# Mutating an antibody Fv against ribosomal-protein-alanine N-acetyltransferase

The target is ribosomal-protein-alanine N-acetyltransferase from Roseobacteraceae.

Target sequence: MTADQMAHIHAAAFVQERGWTADEFTQLLGQKFVHPFTTEGGFALTRTLAGESELLTLAVSPLFQRHGIARSLLATWLAAVRSEADVAFLEVAADNHAAIALYQSAGFTRSGLRKAYYARNDATAVDAVLMSHALTRG

Starting Fv, with VH and VL each numbered sequentially: VH: EVKLDETGGGLVQPGRPMKLSCVASGFSIFFDDMNWVRQSPEKGLEWVAQIHGQGGRAETYYSDSVKGRFTISRDDSKSSVYLQMNNLRAEDMGIYYCTSDRAFRFYWGQGTLVTVSA VL: DVVMTQTPLSLPVSLGDQASISCRSSQSVDDWDGNSYLHWYLQKPGQSPKLLIYKASNRYSGVPDRFSGSGSGTDFTLKISRVEAEDLGVYFCSQSRNYPYTFGGGTKLEIK

The predicted pose of the binder on its target:
Amino acid sequence: MTADQMAHIHAAAFVQERGWTADEFTQLLGQKFVHPFTTEGGFALTRTLAGESELLTLAVSPLFQRHGIARSLLATWLAAVRSEADVAFLEVAADNHAAIALYQSAGFTRSGLRKAYYARNDATAVDAVLMSHALTRG
Amino acid sequence: EVKLDETGGGLVQPGRPMKLSCVASGFSIFFDDMNWVRQSPEKGLEWVAQIHGQGGRAETYYSDSVKGRFTISRDDSKSSVYLQMNNLRAEDMGIYYCTSDRAFRFYWGQGTLVTVSA
Amino acid sequence: DVVMTQTPLSLPVSLGDQASISCRSSQSVDDWDGNSYLHWYLQKPGQSPKLLIYKASNRYSGVPDRFSGSGSGTDFTLKISRVEAEDLGVYFCSQSRNYPYTFGGGTKLEIK
Repeated sequence: MTADQMAHIHAAAFVQERGWTADEFTQLLGQKFVHPFTTEGGFALTRTLAGESELLTLAVSPLFQRHGIARSLLATWLAAVRSEADVAFLEVAADNHAAIALYQSAGFTRSGLRKAYYARNDATAVDAVLMSHALTRG
Repeated sequence: EVKLDETGGGLVQPGRPMKLSCVASGFSIFFDDMNWVRQSPEKGLEWVAQIHGQGGRAETYYSDSVKGRFTISRDDSKSSVYLQMNNLRAEDMGIYYCTSDRAFRFYWGQGTLVTVSA
Repeated sequence: DVVMTQTPLSLPVSLGDQASISCRSSQSVDDWDGNSYLHWYLQKPGQSPKLLIYKASNRYSGVPDRFSGSGSGTDFTLKISRVEAEDLGVYFCSQSRNYPYTFGGGTKLEIK
């Protein structure tokens, strides 16, 4: 999956937020601790450092609207980092109830809040919810 | 290795400008809220300014003591954060730290000394 | 502004002692989500502050389990169960609930 494809999928998946550009994805993919997980129609971008792993974004094309893709990407990420990290975490818009439910079903729990964090193109900013998942390192 | 390196400090006369830089190595600051925090013997640790990560449209926030004189900015393509300090005063002197906020996990640089002297 | 008050200002200990440091805020640093946005740092001589505890009670990765944080609202405590030489330095609390973020005045942990 190319940076252009990631930018296209991201923009289509996050219509209420600024889509990240192909140049931004190229720069992120060049970072040492950033790891993509990809499948047809979707990707997860993660960062693992200092014994912690963060989901930076999870995007699935609307054309591949199967919740199994997002869950599969989460499962692949968590399996890959379980031996390297003590905790997995993410931040998600408070109004993204479907994503929050998905993360809860994957074992994440709410662990923090940032008020008015996510910009909206034509509306008031939305809170960010921090969610965490404890991991067992081997 | 992960680190934040501040540069640009030094001796400056009151009323003059100075620009600080902070470069991140070993990690992306694209998603992090970045701060400047200063430390002096008289005032201790004092938060100066913040710029949000890309999720927050890089909105900026300032302490009242620096509002209107200081400007925080970022260039994520260079993994860098800047603090433009105008009209420096004696009370602005101290060690300036760059910090990154990764989900309330605050990471600090080593600091750069700013001395304001006539 | 939220004023952060630490006690004691100086805490002389012997190695192996328990140590307890108090931080009080002038207003609640809790949010409606039930979390306390109160953090603890250690600054060793000649170094920058290093994060120990975030959101009152969460140990940062790599911080020994002899460090524990507790409290909510306006009253917070950092405890060290058995002080080691590497724990000496100045401890700071901070809050990130309200702008401006504010810090306590510090507590120096030192050998008797």

Every structure and binding effect described here is computed, and none is measured.

## Trial 1: VH Ser28Asp

The VH Ser28Asp variant's predicted binding parallels that of the starting design, which remains the running best. In CDR-H1, both serine and aspartate rest against target Gln31 and hydrogen-bond to target Arg47 through the backbone. The added charge finds no salt bridge.

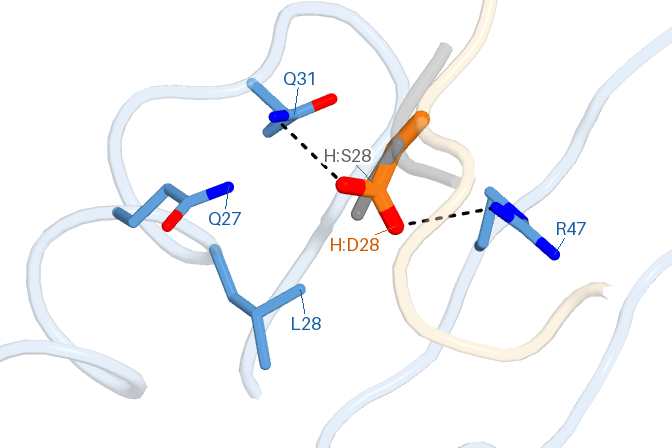
VH Ser28Asp near target Gln31 and Arg47, with the old side chain in gray, the new one in orange and target residues in blue. Only one of the repeated predictions is pictured each time, with dashes for its possible hydrogen bonds; the text follows the consensus of the predictions, so the two can differ.

## Trial 2: VH Phe30Met and Ala103Leu

Our model estimates that VH Phe30Met with Ala103Leu greatly diminishes binding, so both are dropped. Before the change, Phe30 in CDR-H1 lies against target Trp20, Glu24 and Leu28, and Ala103 in CDR-H3 meets target Phe89 and Leu130. The variant cannot be placed reliably, so its contacts offer no explanation, and either mutation could be responsible.

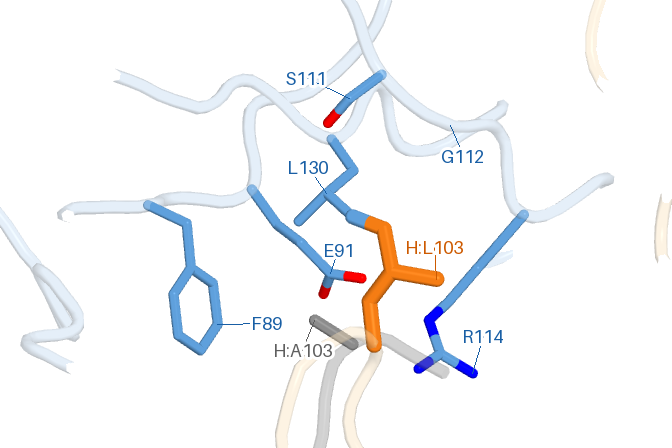
VH Ala103Leu with target Phe89, Glu91 and Leu130.

## Trial 3: VH Ser28Pro and Phe31Asn

With VH Ser28Pro and Phe31Asn, predicted affinity rises, and the pair becomes the running best. Proline keeps the backbone hydrogen bond to target Arg47 and also nestles against that residue. Position 31 trades hydrophobic contact with target Trp20, Leu28 and Leu56 for hydrogen bonds to target Glu54 and Arg114. Nearby, CDR-H2 gains backbone hydrogen bonds to target Arg18 and Trp20. The loops may be seated better, though neither mutation can take the credit alone.

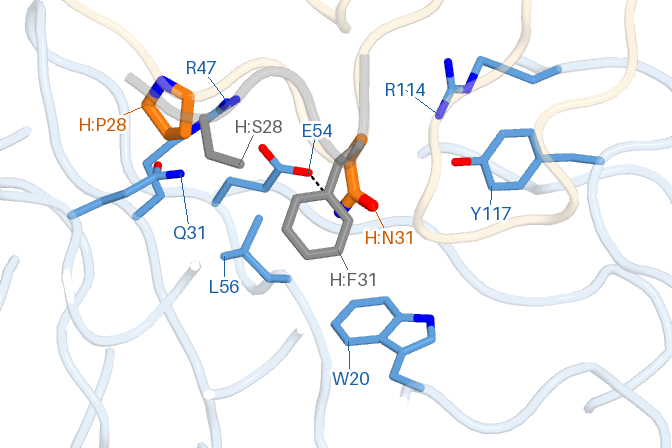
VH Ser28Pro and Phe31Asn with target Trp20, Arg47, Glu54 and Arg114.

## Trial 4: VL Asp33Tyr

The computed verdict on VL Asp33Tyr is reduced binding, so aspartate stays. This CDR-L1 residue leaves target Leu113 to contact and hydrogen-bond with target Arg110. The whole binder shifts, and VH loses hydrogen bonds to target Glu54, Arg18 and Trp20. The local gain seems to cost more elsewhere.

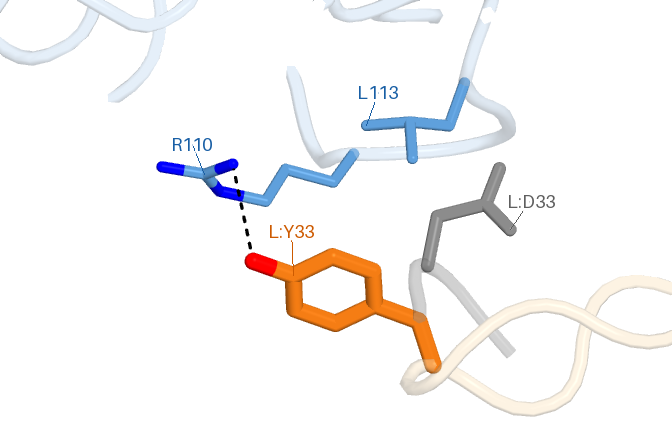
VL Asp33Tyr with target Arg110 and Leu113, the old binder laid onto the new pose.

## Trial 5: VH Asn31Thr

Predicted binding holds steady with VH Asn31Thr, and the running best keeps asparagine. Threonine gives up the hydrogen bonds to target Glu54 and Arg114 and touches target Trp20 instead. CDR-H2 loses backbone hydrogen bonds, while VH Pro28 gains contact with target Leu28 and Val34. Added packing may offset the polar losses.

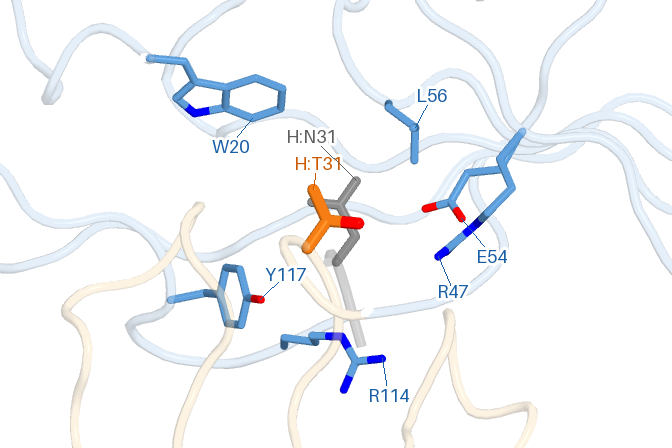
VH Asn31Thr with target Trp20, Glu54 and Arg114.

## Trial 6: VL Asn35Phe

Swapping in VL Asn35Phe is expected to make a stronger binder, and it joins the running best. The CDR-L1 asparagine hydrogen-bonds to the backbone of target Ser111, whereas phenylalanine lies along target Arg110, Ser111 and Gly112. Glycine leaves a strand's backbone exposed, which plausibly suits a flat ring. VH Arg105 also gains a salt bridge to target Glu52.

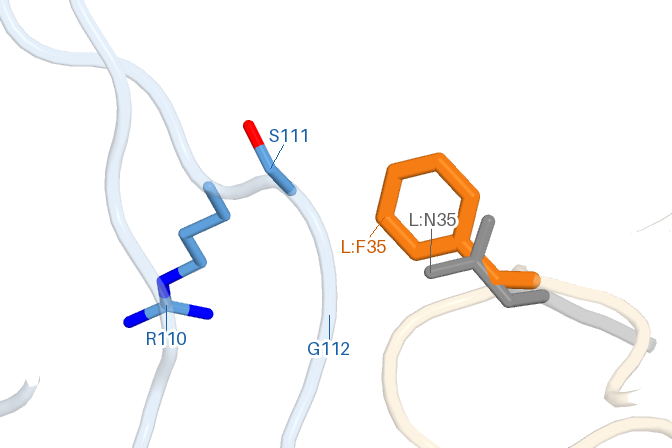
VL Asn35Phe with target Arg110, Ser111 and Gly112.

## Trial 7: VH Gly55Lys

The VH Gly55Lys variant outperforms the running best in predicted binding and replaces it. In CDR-H2, glycine offers only a backbone hydrogen bond to target Trp20. Lysine reaches past target Trp20 and Tyr118 and hydrogen-bonds to the backbone of target Leu56 and Glu91. It probably helps twice over, with a hydrocarbon stem for the aromatic rings and an amine for backbone carbonyls.

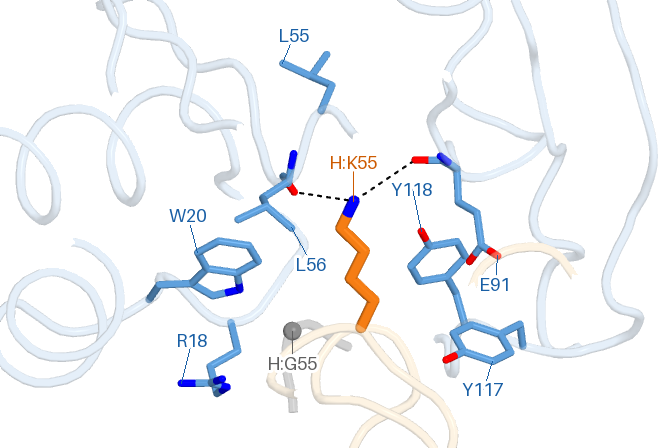
VH Gly55Lys with target Trp20, Leu56, Glu91 and Tyr118.

## Trial 8: VL Asn98Asp

Our model estimates that VL Asn98Asp leaves binding about the same, and it is not kept. The CDR-L3 asparagine has no consistent target contact, and aspartate only grazes target Lys115. Opposite charges likely need a closer approach to matter.

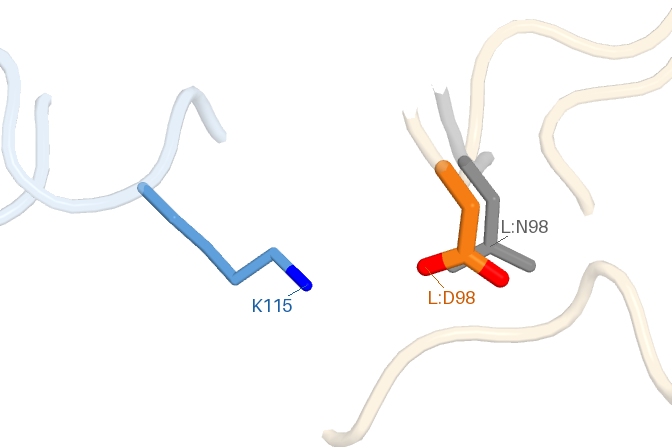
VL Asn98Asp with target Lys115.

## Trial 9: VH Arg102Trp

With VH Arg102Trp, predicted affinity stays about where it was, so arginine remains. This CDR-H3 arginine forms salt bridges with target Glu54 and Glu91 and touches target Phe89. Tryptophan spreads across target Arg47, Leu49, Glu52, Glu54 and Phe89, with a hydrogen bond to Glu54. Broad contact apparently makes up for the lost charge pairing.

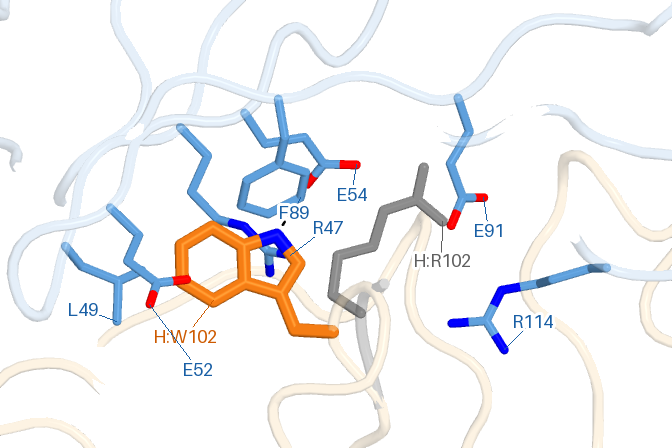
VH Arg102Trp with target Arg47, Leu49, Glu54, Phe89 and Glu91.

## Trial 10: VH Phe30Tyr and Arg57Ser

The computed verdict on VH Phe30Tyr with Arg57Ser is reduced binding, and neither is kept. Tyrosine adds hydrogen bonds to target Arg18 and Glu24 but loses contact with target Leu28. In CDR-H2, the short serine only brushes target Ala119, which arginine rests against. VH Arg102 also loses its salt bridge to target Glu91. These losses may outweigh the new bonds, but the two mutations cannot be separated.

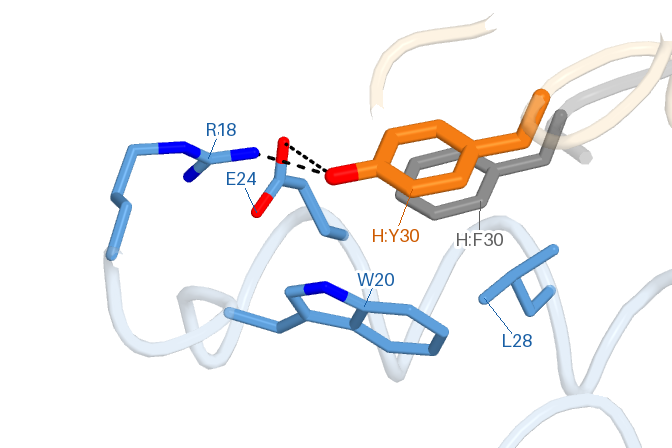
VH Phe30Tyr with target Arg18, Trp20, Glu24 and Leu28.

## Trial 11: VH Pro28Thr

Modelled binding is steady with VH Pro28Thr, and proline stays. Threonine misses target Val34 but still meets target Leu28, Gln31 and Arg47. Serine, aspartate, proline and threonine all keep the backbone hydrogen bond to target Arg47, which suggests that the main chain matters more here than the side chain.

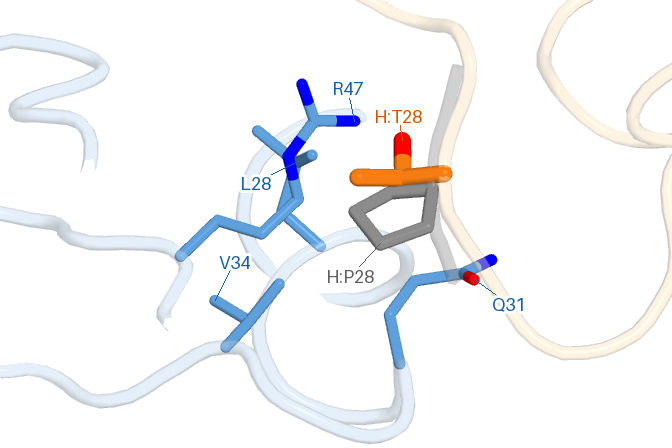
VH Pro28Thr with target Leu28, Gln31, Val34 and Arg47.

## Trial 12: VH Asn31Tyr and Ala103Lys

Swapping in VH Asn31Tyr and Ala103Lys is expected to make a weaker binder, so the running best stands. Tyrosine keeps the hydrogen bond that asparagine now makes to the backbone of target Leu56 and adds contact with target Trp20, but no longer hydrogen-bonds to target Glu54. Lysine preserves alanine's contacts and pairs with Glu54, yet sits close to target Arg114. VH Arg102 meanwhile loses target Glu91 and nears target Arg47. Repulsion between positive charges could contribute, although neither mutation is tested alone.

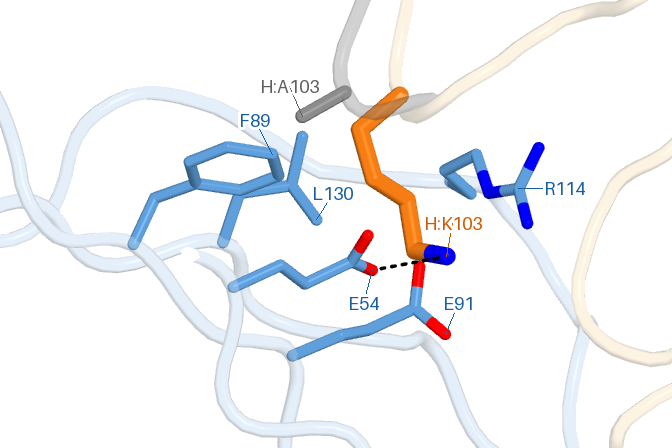
VH Ala103Lys with target Glu54, Phe89, Arg114 and Leu130.

## Trial 13: VH Ala103His

The VH Ala103His variant's predicted binding outperforms the running best, and histidine is carried forward. It retains alanine's contact with target Phe89 and Leu130 and extends to target Leu90 and Glu91. VH Arg102 trades its salt bridge with target Glu54 for one with Glu52. A flat, polar, mostly uncharged ring may suit this mixed surface. Size alone may not be enough, since leucine and lysine both appear in poorer variants, albeit alongside other mutations.

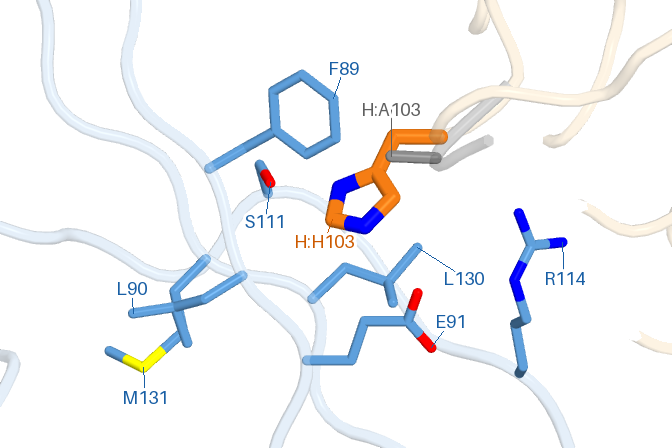
VH Ala103His with target Phe89, Leu90, Glu91 and Leu130.

## Trial 14: VH Gly26Leu and VL Tyr37Phe

Our model estimates that VH Gly26Leu with VL Tyr37Phe diminishes binding, and both are set aside. Leucine, like glycine, only skims target Lys32 and Phe33. Removing the tyrosine hydroxyl removes a hydrogen bond to the backbone of target Leu113. VL Asp31 and Asp33 also lose Leu113, and Asp31 loses its salt bridge to target Lys115. The contacts suggest a loosened CDR-L1, though the VH mutation may share the blame.

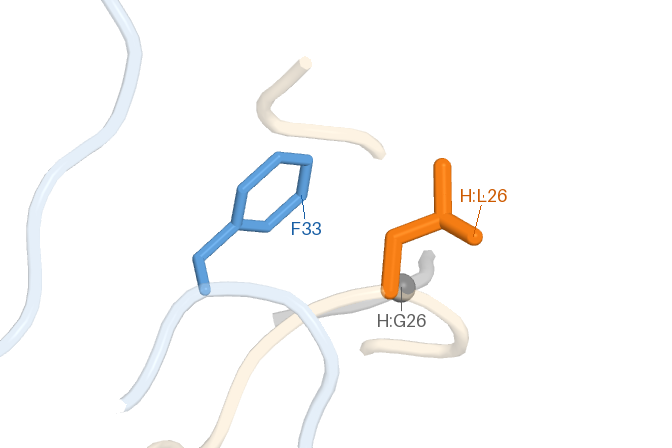
VH Gly26Leu with target Phe33.

## Trial 15: VH Phe104Ser and VL Phe35Leu

With VH Phe104Ser and VL Phe35Leu, predicted affinity falls, so both phenylalanines stay. In CDR-H3, serine loses the ring's contact with target Arg114 and Leu130. In VL, leucine reaches target Ser111 but no longer Arg110 or Gly112. Each mutation gives up aromatic surface, so either or both could explain the drop.

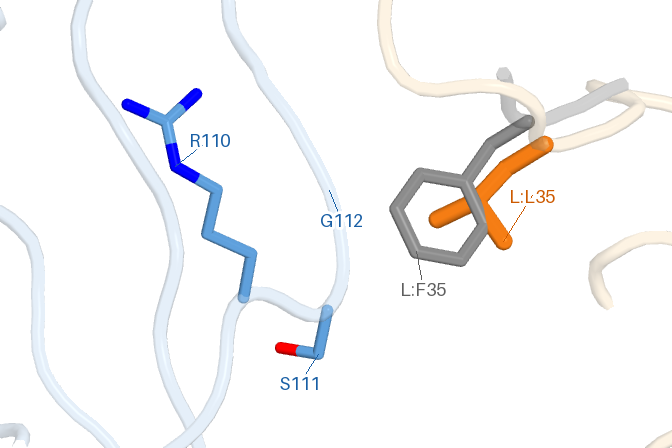
VL Phe35Leu with target Arg110, Ser111 and Gly112.

## Trial 16: VH Asp32Glu

The computed verdict on VH Asp32Glu is essentially unchanged binding, and aspartate is retained. Both acids form a CDR-H1 salt bridge with target Arg47, and both sit near the like charge of target Glu54. The extra length seems to leave that balance intact.

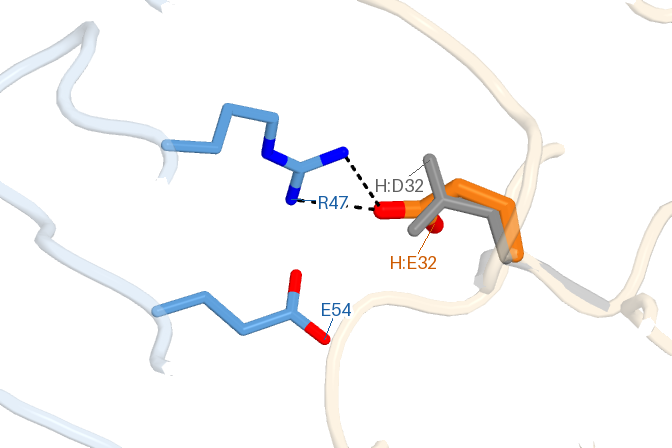
VH Asp32Glu with target Arg47 and Glu54.

## Trial 17: VH Phe27Pro

Predicted binding worsens with VH Phe27Pro, so phenylalanine remains. Proline keeps the contact with target Leu49 and adds target Phe33 and Arg47, while VH Asn31 loses its hydrogen bond to target Glu54. The contacts do not clearly explain the decline, though proline may distort CDR-H1.

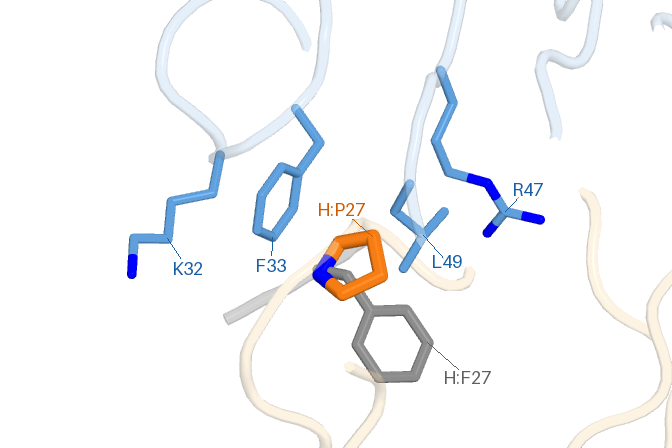
VH Phe27Pro with target Phe33, Arg47 and Leu49.

## The final design and what this target wants

The best design overall comes from trial 13 and carries VH Ser28Pro, Phe31Asn, Gly55Lys and Ala103His, plus VL Asn35Phe. It is predicted to bind far better than the starting design, with a confidently modelled interface.

Final sequence: VH: EVKLDETGGGLVQPGRPMKLSCVASGFPIFNDDMNWVRQSPEKGLEWVAQIHGQKGRAETYYSDSVKGRFTISRDDSKSSVYLQMNNLRAEDMGIYYCTSDRHFRFYWGQGTLVTVSA VL: DVVMTQTPLSLPVSLGDQASISCRSSQSVDDWDGFSYLHWYLQKPGQSPKLLIYKASNRYSGVPDRFSGSGSGTDFTLKISRVEAEDLGVYFCSQSRNYPYTFGGGTKLEIK

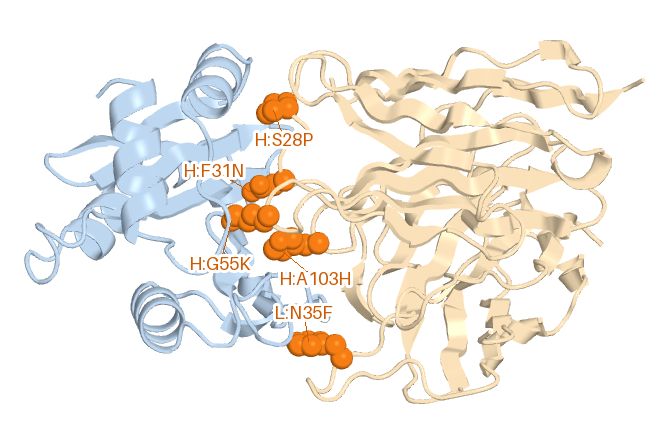
The final complex, with the target in pale blue, the binder in pale orange and side chains that differ from the start as orange spheres.

The predictions favor three side chains that each help on their own: a flat aromatic at VL 35 along target Arg110 to Gly112, a long lysine at VH 55 beside target Trp20 and Tyr118, and histidine at VH 103 against target Phe89 to Glu91 and Leu130.

Around these, they favor keeping phenylalanines at VH 27, 30 and 104 and the hydroxyl of VL Tyr37, although only VH 27 is tested alone. The final model also pairs VH Asp33 and Asp101 with target Arg114, VH Arg105 with target Glu52, and VL Asp31 with target Lys115.

Other positions look more flexible. VH 28 accepts several small residues while its backbone holds target Arg47, VH 31 takes asparagine or threonine, VH 32 takes either acid, and VH 102 takes arginine or tryptophan.

The predictions argue against tyrosine at VL 33, proline at VH 27 and, less certainly, leucine or lysine at VH 103. They favor added contact that leaves the neighboring loops well seated on the target.